Q: What surface does this minibinder cover on its target, bacterial single-stranded DNA-binding protein?

The target sequence is: MAGINKAILIGYLGADPEIRYTGSGMAVANFRIATTENWTNKNGERETRTEWHRIVAFGKLAEICGEYLHKGKQVYVEGRIQNRTWEDKDGNKRYITEIVATTLKMLGAPPSGGEAKELTVSPDEAIPPEEDDIPF

The starting binder is: MSELEKLLKELEESKKEVVSEMNKGDGFVYEISDSDRSEIYRLFRKLKKLVDVGDLYELMGYLSGDNEVFKLAVRMIYSEMIYLVKKKIEEEAQ

Computed backbone of the complex, before any changes:
């Protein structure tokens, strides 16, 4: 009896994907997407929390990511949660949690600002803290 | 035969066996994964004694994935190992 390993995410890219090719020609694309929650706190004020998700894609899907995705693009991602470890060339253990993408759909433009006021999630608001500021 | 040429032959034969088993039907990959992981790791250990494996260190981490990730990782890793050996053979022939 098997379990289920599936992540379903809709979010915005924080930067252009990093695409690389292995020596043998397999494409690998890495990017992060932000998902944002909004709620009203006990003081009646709107609050926002952003969560960043690491996405990896391989092969043809990776090539599509590298060609069509850019900072600020909204995407739908289905994938599998992968916790991987390896020992780098210096002997250090490395740990990462990623979503290995199996399905990716590009969504339309960000919500229009039909009024002058911009209350939509923007790519700038989705940009993660600098890595020096992130614990881990 | 050189150590590199022996390893290349081992890699090509091992890849052929593992990929053939994966292509026989849906879900078959999960039945052979532990022994295939051991074989791939054994070959990787031989490889890293002979060549700079570069980014392959990181890619080896995908062998622990589920069926879809594992199938992709196996193909990717064999192809990269073979590439690195062939590249080294060409470099030494110059």
């Amino acid at each position: 009896m098997a379990g289920i390993n599936k992540a379903i995410l809709i979010g915005y890219l924080g930067a252009d994907p990093e695409i690389r090719y292995t020596g043998s020609g397999m494409a690998v694309a890495n990017f992060r997407i932000a998902t944002t929650e909004n709620w009203t706190n006990k003081n009646g004020e709107r609050e926002t929390r952003t969560e960043w998700h690491r996405i990896v894609a391989f092969g043809k899907l990776a090539e599509i990511c590298g060609e069509y995705l850019h900072k600020g693009k909204q995407v739908y991602v289905e994938g599998r949660i992968q916790n991987r470890t390896w020992e780098d060339k210096d002997g250090n253990k490395r740990y990462i949690t990623e979503i290995v993408a199996t399905t990716l759909k590009m969504l339309g433009a960000p919500p229009s600002g039909g009024e002058a006021k911009e209350l939509t999630v923007s790519p700038d608001e989705a940009i993660p803290p600098e890595e020096d500021d992130i614990p881990f | 035969m050189s150590e590199l040429e022996k390893l290349l032959k081992e890699l090509e034969e091992s890849k052929k066996e593992v990929v053939s088993e994966m292509n026989k039907g849906d879900g078959f990959v999960y039945e052979i994964s532990d022994s295939d992981r051991s074989e791939i790791y054994r070959l990787f250990r031989k490889l890293k004694k002979l060549v700079d494996v570069g980014d392959l260190y990181e890619l080896m981490g995908y062998l622990s994935g589920d069926n879809e990730v594992f199938k992709l990782a196996v193909r990717m890793i064999y192809s990269e190992m073979i590439y690195l050996v062939k590249k080294k053979i060409e470099e030494e022939a110059q």

A: It lies across the target's strands, where Met26, Val56, Phe58 and Val100 offer nonpolar surface and Arg20, Arg80 and Arg84 offer positive charge. It also reaches the target loop at Gly23 and Ser24. All structures and binding effects here are computed predictions that only experiments could confirm.

Q: What does phenylalanine in place of Tyr62 do in the binder's third helix?

A: It is predicted to strengthen binding, and this candidate becomes the reference for comparison. Removing the hydroxyl costs hydrogen bonds to target Arg84 and Glu98, but the ring still rests against target Val56, Phe58 and Arg84. A plain ring may suit this partly nonpolar patch better.

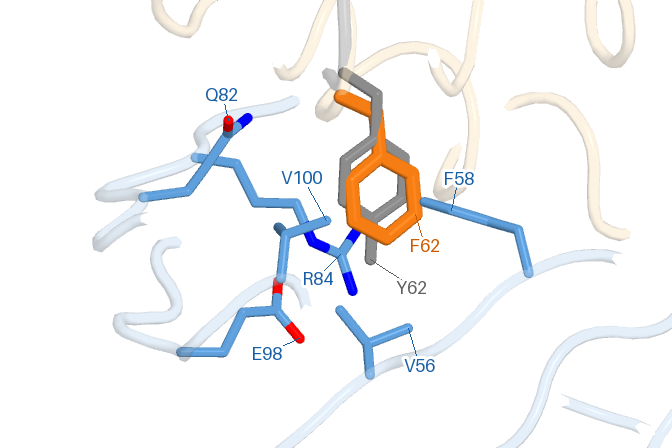
Phenylalanine (orange) in place of Tyr62 (gray), with target residues including Val56, Phe58, Arg84 and Glu98 in blue. In every panel, a dashed line is a polar contact in that particular model; the discussion ignores those that don't recur across predictions.

Q: And leucine in place of Ser64, with phenylalanine in place of Val69?

A: The candidate is a much poorer predicted binder, with no reliable placement. In the reference, loop residue Ser64 only grazes the target, while strand residue Val69 meets target Arg80, Gln82 and Val100. Either larger side chain might crowd the interface.

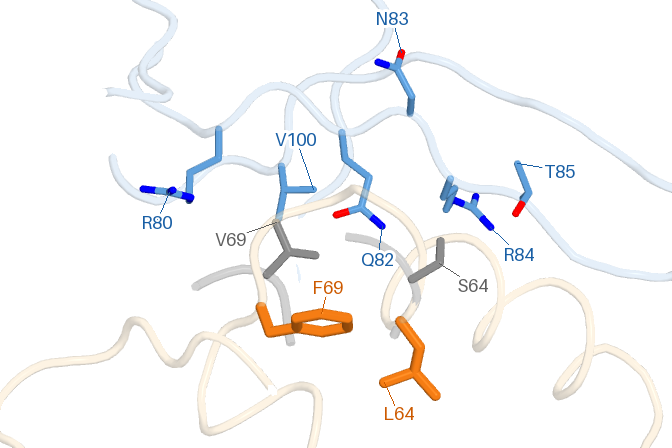
Leucine in place of Ser64 and phenylalanine in place of Val69, overlaid on the reference near target Arg80, Gln82 and Val100.

Q: What about valine in place of Met76 and histidine in place of Ser79, in the fourth helix?

A: Together they are predicted to weaken binding sharply, leaving the pose uncertain. Met76 spans target Thr22, Met26 and Phe58, whereas Ser79 just brushes target Ser24. Valine is shorter and less suited to helices, though histidine could share the blame.

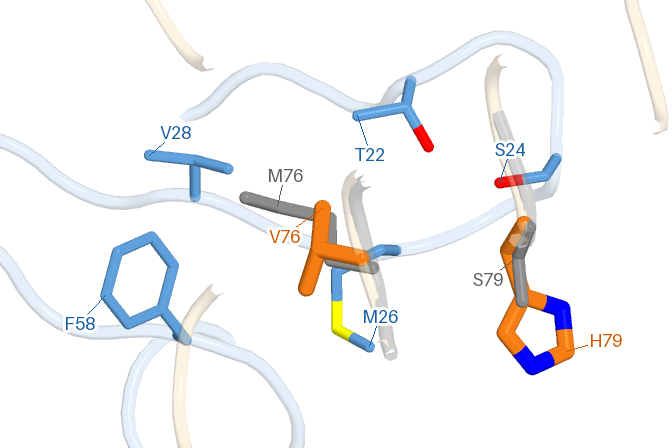
Valine in place of Met76 and histidine in place of Ser79, overlaid on the reference near target Ser24, Met26 and Phe58.

Q: How does serine in place of Glu58 fare?

A: It makes a far poorer predicted binder, without a dependable pose. From the third helix, Glu58 forms salt bridges with target Arg20 and Arg84 and leans against target Trp86. Serine probably lacks the charge and reach this site needs.

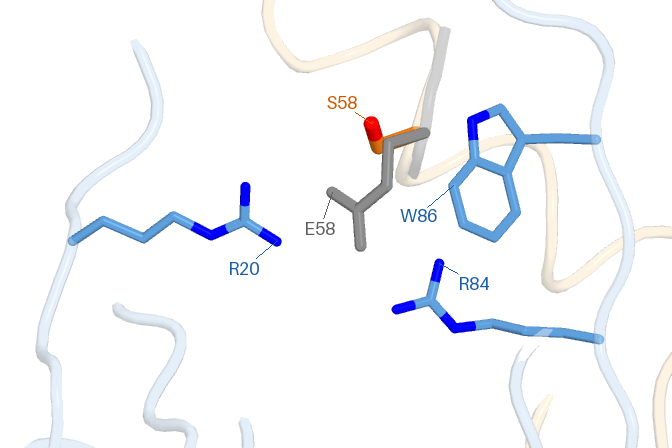
Serine in place of Glu58, overlaid on the reference near target Arg20, Arg84 and Trp86.

Q: And glutamine in place of Glu80?

A: That is predicted to weaken binding greatly, and no clear pose emerges. Glu80, in the fourth helix, hydrogen-bonds to target Thr22 and Ser24 and the backbone of target Gly23 and Ser24. Glutamine is similar in size but neutral, and trades an acceptor for a donor, so the loop seems to prefer a carboxylate.

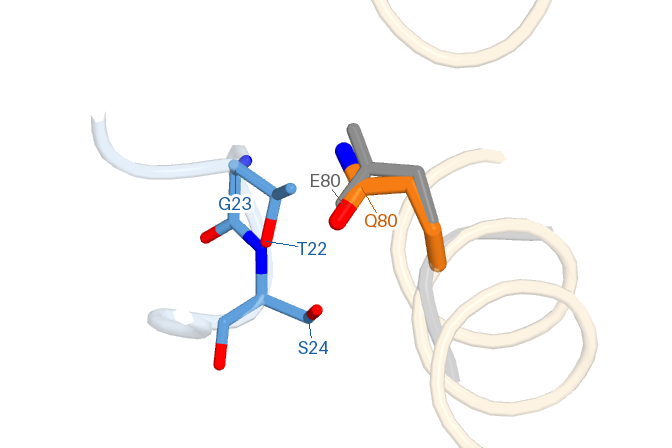
Glutamine in place of Glu80, overlaid on the reference near target Thr22, Gly23 and Ser24.

Q: What comes of arginine in place of Tyr57 plus aspartate in place of Phe70?

A: This is a much better predicted binder, and both edits enter the reference. Arg57 keeps tyrosine's contacts with target Asp88 and Lys89 and adds target Glu87. On the binder's second strand, Phe70 has no steady partner, but Asp70 forms a salt bridge with target Arg80 and touches target Phe58 and Val100. Binder Phe28 and Val29 also gain contacts. Better charge matching is plausible, though neither edit is isolated.

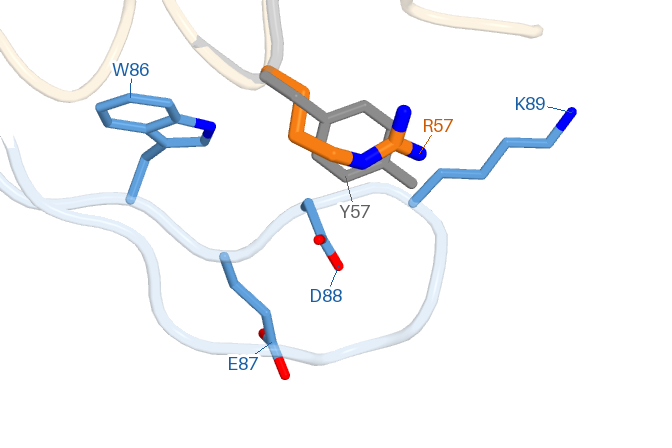
Arginine in place of Tyr57, beside target Glu87, Asp88 and Lys89.

Q: What about tryptophan in place of Arg57?

A: Predicted binding is about the same, so the reference keeps arginine. Both side chains lie against target Glu87, Asp88 and Lys89, suggesting that positive charge is dispensable here.

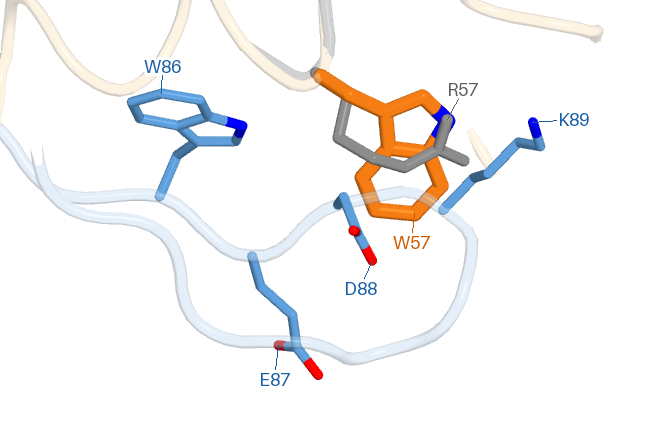
Tryptophan in place of Arg57, beside target Glu87, Asp88 and Lys89.

Q: And tryptophan in place of Phe62?

A: It is predicted to weaken binding substantially. The larger ring keeps phenylalanine's packing partners and reaches target Val100, but the backbone hydrogen bond to target Gln82 disappears. Binder Asp70 and Ala73 also lose contact with target Val100 and Phe58, respectively. The extra bulk may displace its neighbours.

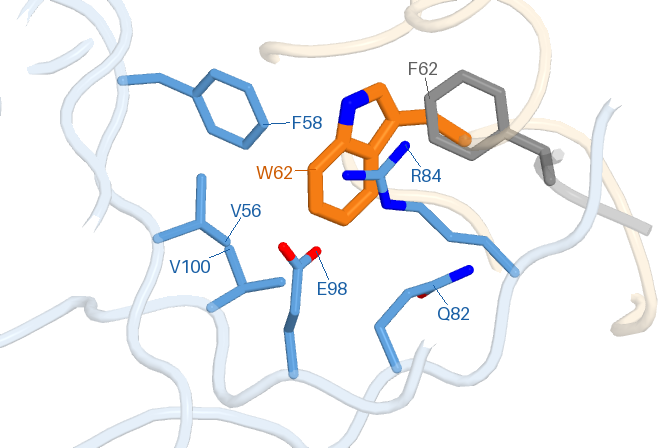
Tryptophan in place of Phe62, among target Val56, Phe58, Gln82 and Val100.

Q: How does tryptophan in place of Leu72 compare?

A: The candidate is a far poorer predicted binder. Leucine, in the fourth helix, sits against target Phe58, and tryptophan adds target Met26. Again binder Asp70 and Ala73 lose packing, so the added contact may come at the expense of the surrounding fit.

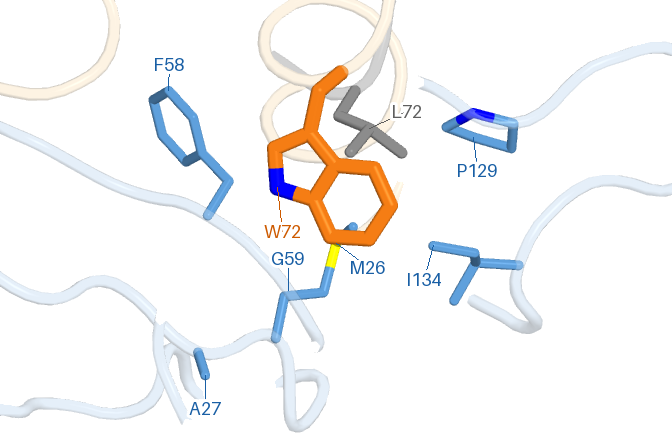
Tryptophan in place of Leu72, near target Met26 and Phe58.

Q: What happens with phenylalanine in place of Glu58 and isoleucine in place of Ser79?

A: They are predicted to weaken binding severely, with no trustworthy pose. Ser79 has little contact to lose, while phenylalanine cannot replace the salt bridges to target Arg20 and Arg84. That fits the result for serine at position 58, without clearing isoleucine.

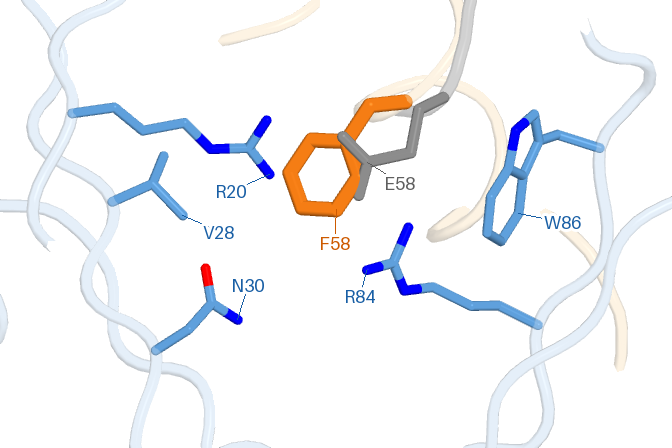
Phenylalanine in place of Glu58, overlaid on the reference near target Arg20, Arg84 and Trp86.

Q: And aspartate in place of Leu59, with histidine in place of Tyr83?

A: That gives a much poorer predicted binder whose placement is unresolved. Leu59 skims target Arg20 and Thr22, and Tyr83 covers target Gly23 and Ser24. Partly burying a charge or shrinking the ring over the loop could each be costly.

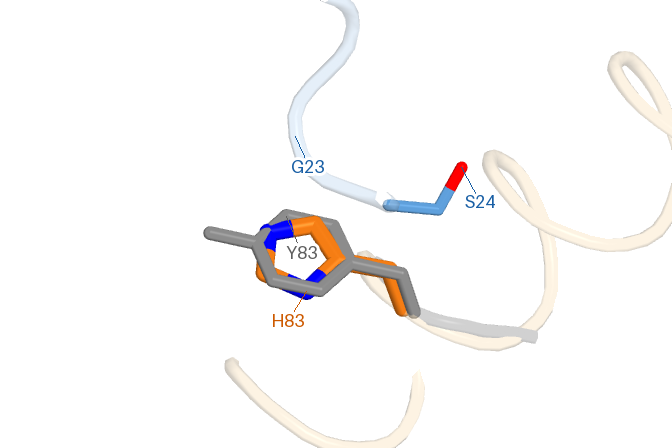
Histidine in place of Tyr83, overlaid on the reference near target Gly23 and Ser24.

Q: What does tryptophan in place of Met76 do?

A: It is predicted to weaken binding greatly, and the binder finds no convincing position. Flexible methionine fits against target Thr22, Met26 and Phe58, where a rigid double ring probably cannot settle.

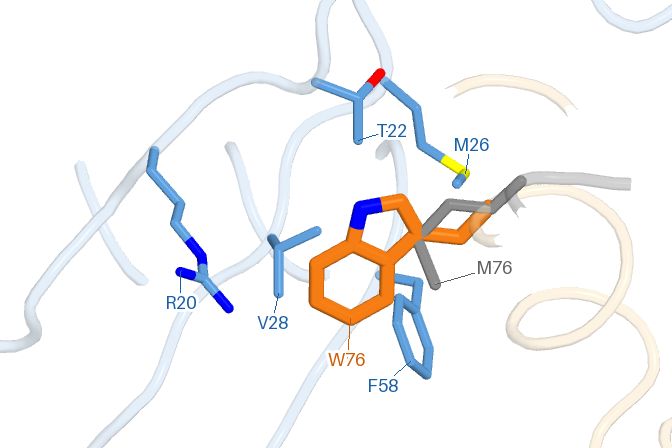
Tryptophan in place of Met76, with target Thr22, Met26 and Phe58.

Q: How about lysine in place of Arg57 and tyrosine in place of Leu72?

A: The pair makes a far poorer predicted binder. Tyr72 keeps target Phe58, adds target Met26 and Gly59, and hydrogen-bonds to the backbone of target Ala27. However, Lys57 holds none of arginine's contacts, and binder Glu58 loses target Arg84 and Trp86. Either edit might loosen the third helix's hold.

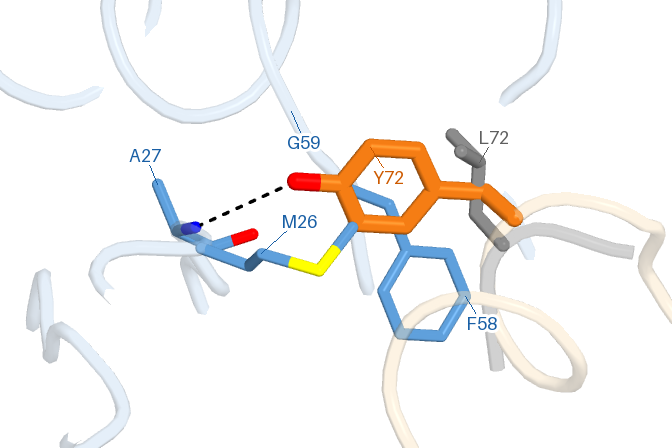
Tyrosine in place of Leu72, near target Met26, Ala27, Phe58 and Gly59.

Q: And tyrosine in place of Leu59, with aspartate in place of Ser79?

A: These are predicted to strengthen binding, and both join the reference. Where leucine hardly reaches the target, Tyr59 rests on target Thr22 and Val28. Asp79, like serine, only brushes target Ser24. The new packing is a plausible explanation, but the two contributions cannot be separated.

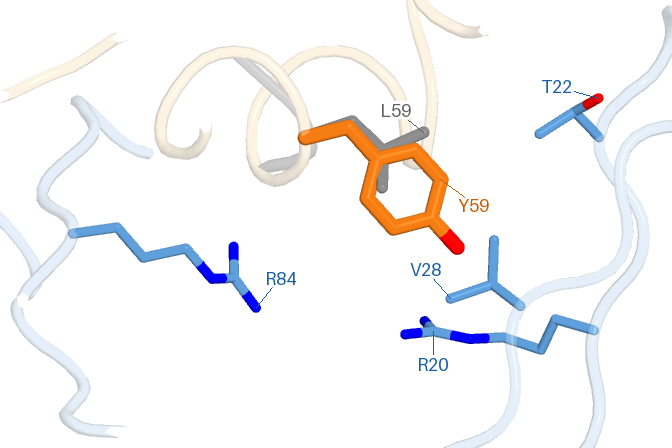
Tyrosine in place of Leu59, near target Arg20, Thr22 and Val28.

Q: What follows from methionine in place of Arg75?

A: Predicted binding is essentially unchanged, and the reference stays. This fourth-helix position loses its contact with target Asp133 and the pose shifts, so that contact appears to matter little.

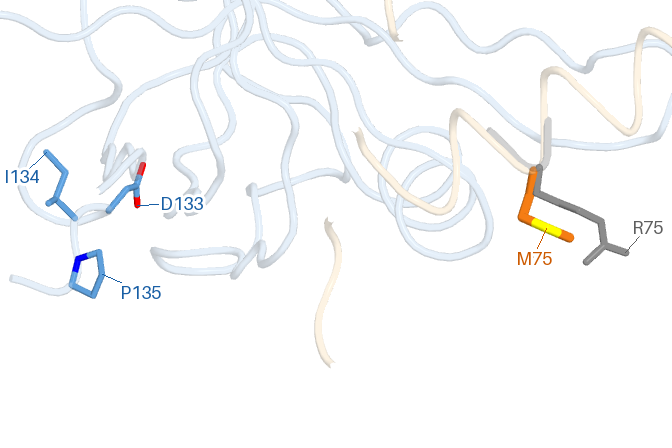
Methionine in place of Arg75, with target Asp133, Ile134 and Pro135.

Q: What about phenylalanine in place of Asp70 and histidine in place of Arg75?

A: They are predicted to weaken binding sharply. Neither new residue has a steady target partner, the pose shifts, and the salt bridges from binder Asp70 to target Arg80 and binder Glu58 to target Arg84 disappear. Since position 75 tolerates methionine, losing Asp70 is the likelier cause, though histidine may contribute.

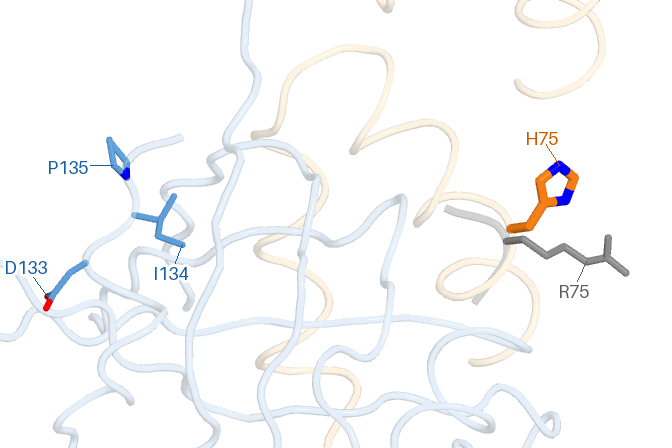
Histidine in place of Arg75, with target Asp133, Ile134 and Pro135.

Q: And asparagine in place of Gly27?

A: It is a comparable predicted binder and is not carried forward. Glycine, in a binder loop, only grazes target Phe136, and asparagine makes no lasting contact, so little seems to be at stake.

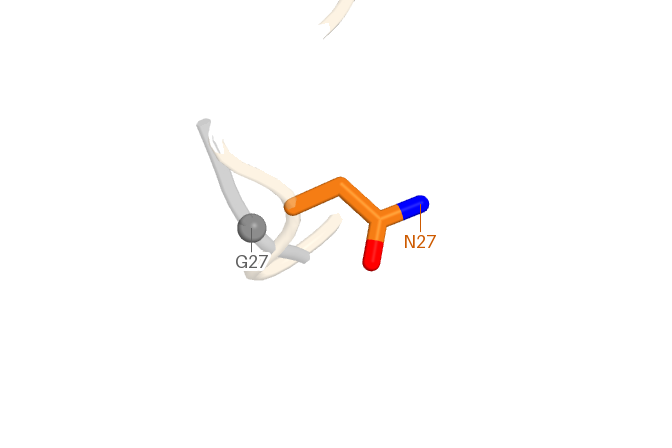
Asparagine in place of Gly27, with no target residue close enough to draw.

Q: How does phenylalanine in place of Glu58 fare with lysine in place of Gly61?

A: The candidate is a much poorer predicted binder, lacking a credible pose. It removes the carboxylate that pairs with target Arg20 and Arg84. Gly61 lightly touches target Arg84 and its neighbours, so lysine might add crowding and repulsion.

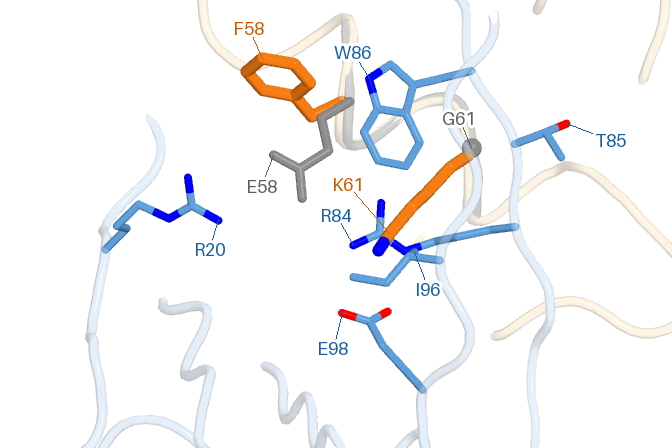
Phenylalanine in place of Glu58 and lysine in place of Gly61, overlaid on the reference near target Arg20, Arg84 and Trp86.

Q: Which candidate is best overall?

A: The reference carrying Arg57, Tyr59, Phe62, Asp70 and Asp79. It is a far better predicted binder than the starting design, with a confidently modelled interface.

Its sequence is: MSELEKLLKELEESKKEVVSEMNKGDGFVYEISDSDRSEIYRLFRKLKKLVDVGDLREYMGFLSGDNEVDKLAVRMIYDEMIYLVKKKIEEEAQ

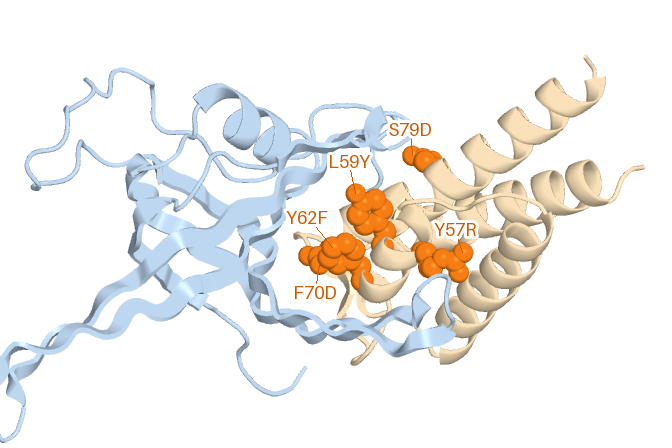
The final complex, with the target pale blue, the binder pale orange and side chains that differ from the start as orange spheres.

Q: What does this target want from a binder?

A: The predictions favor well-placed carboxylates: binder Glu58 against target Arg20 and Arg84, binder Glu80 at the target's Gly23 and Ser24 loop, and probably binder Asp70 against target Arg80. Around target Phe58, they favor the nonpolar side chains of binder Phe62, Leu72 and Met76. Binder Tyr59 and Tyr83 add aromatic packing around the target stretch from Thr22 to Val28, although their evidence comes from paired edits. Binder positions 27, 57 and 75 each tolerate at least one alternative.

The predictions argue against neutralizing those carboxylates or putting tryptophan at binder positions 62, 72 or 76. On this surface, a larger side chain can touch more of the target and still make a poorer predicted binder.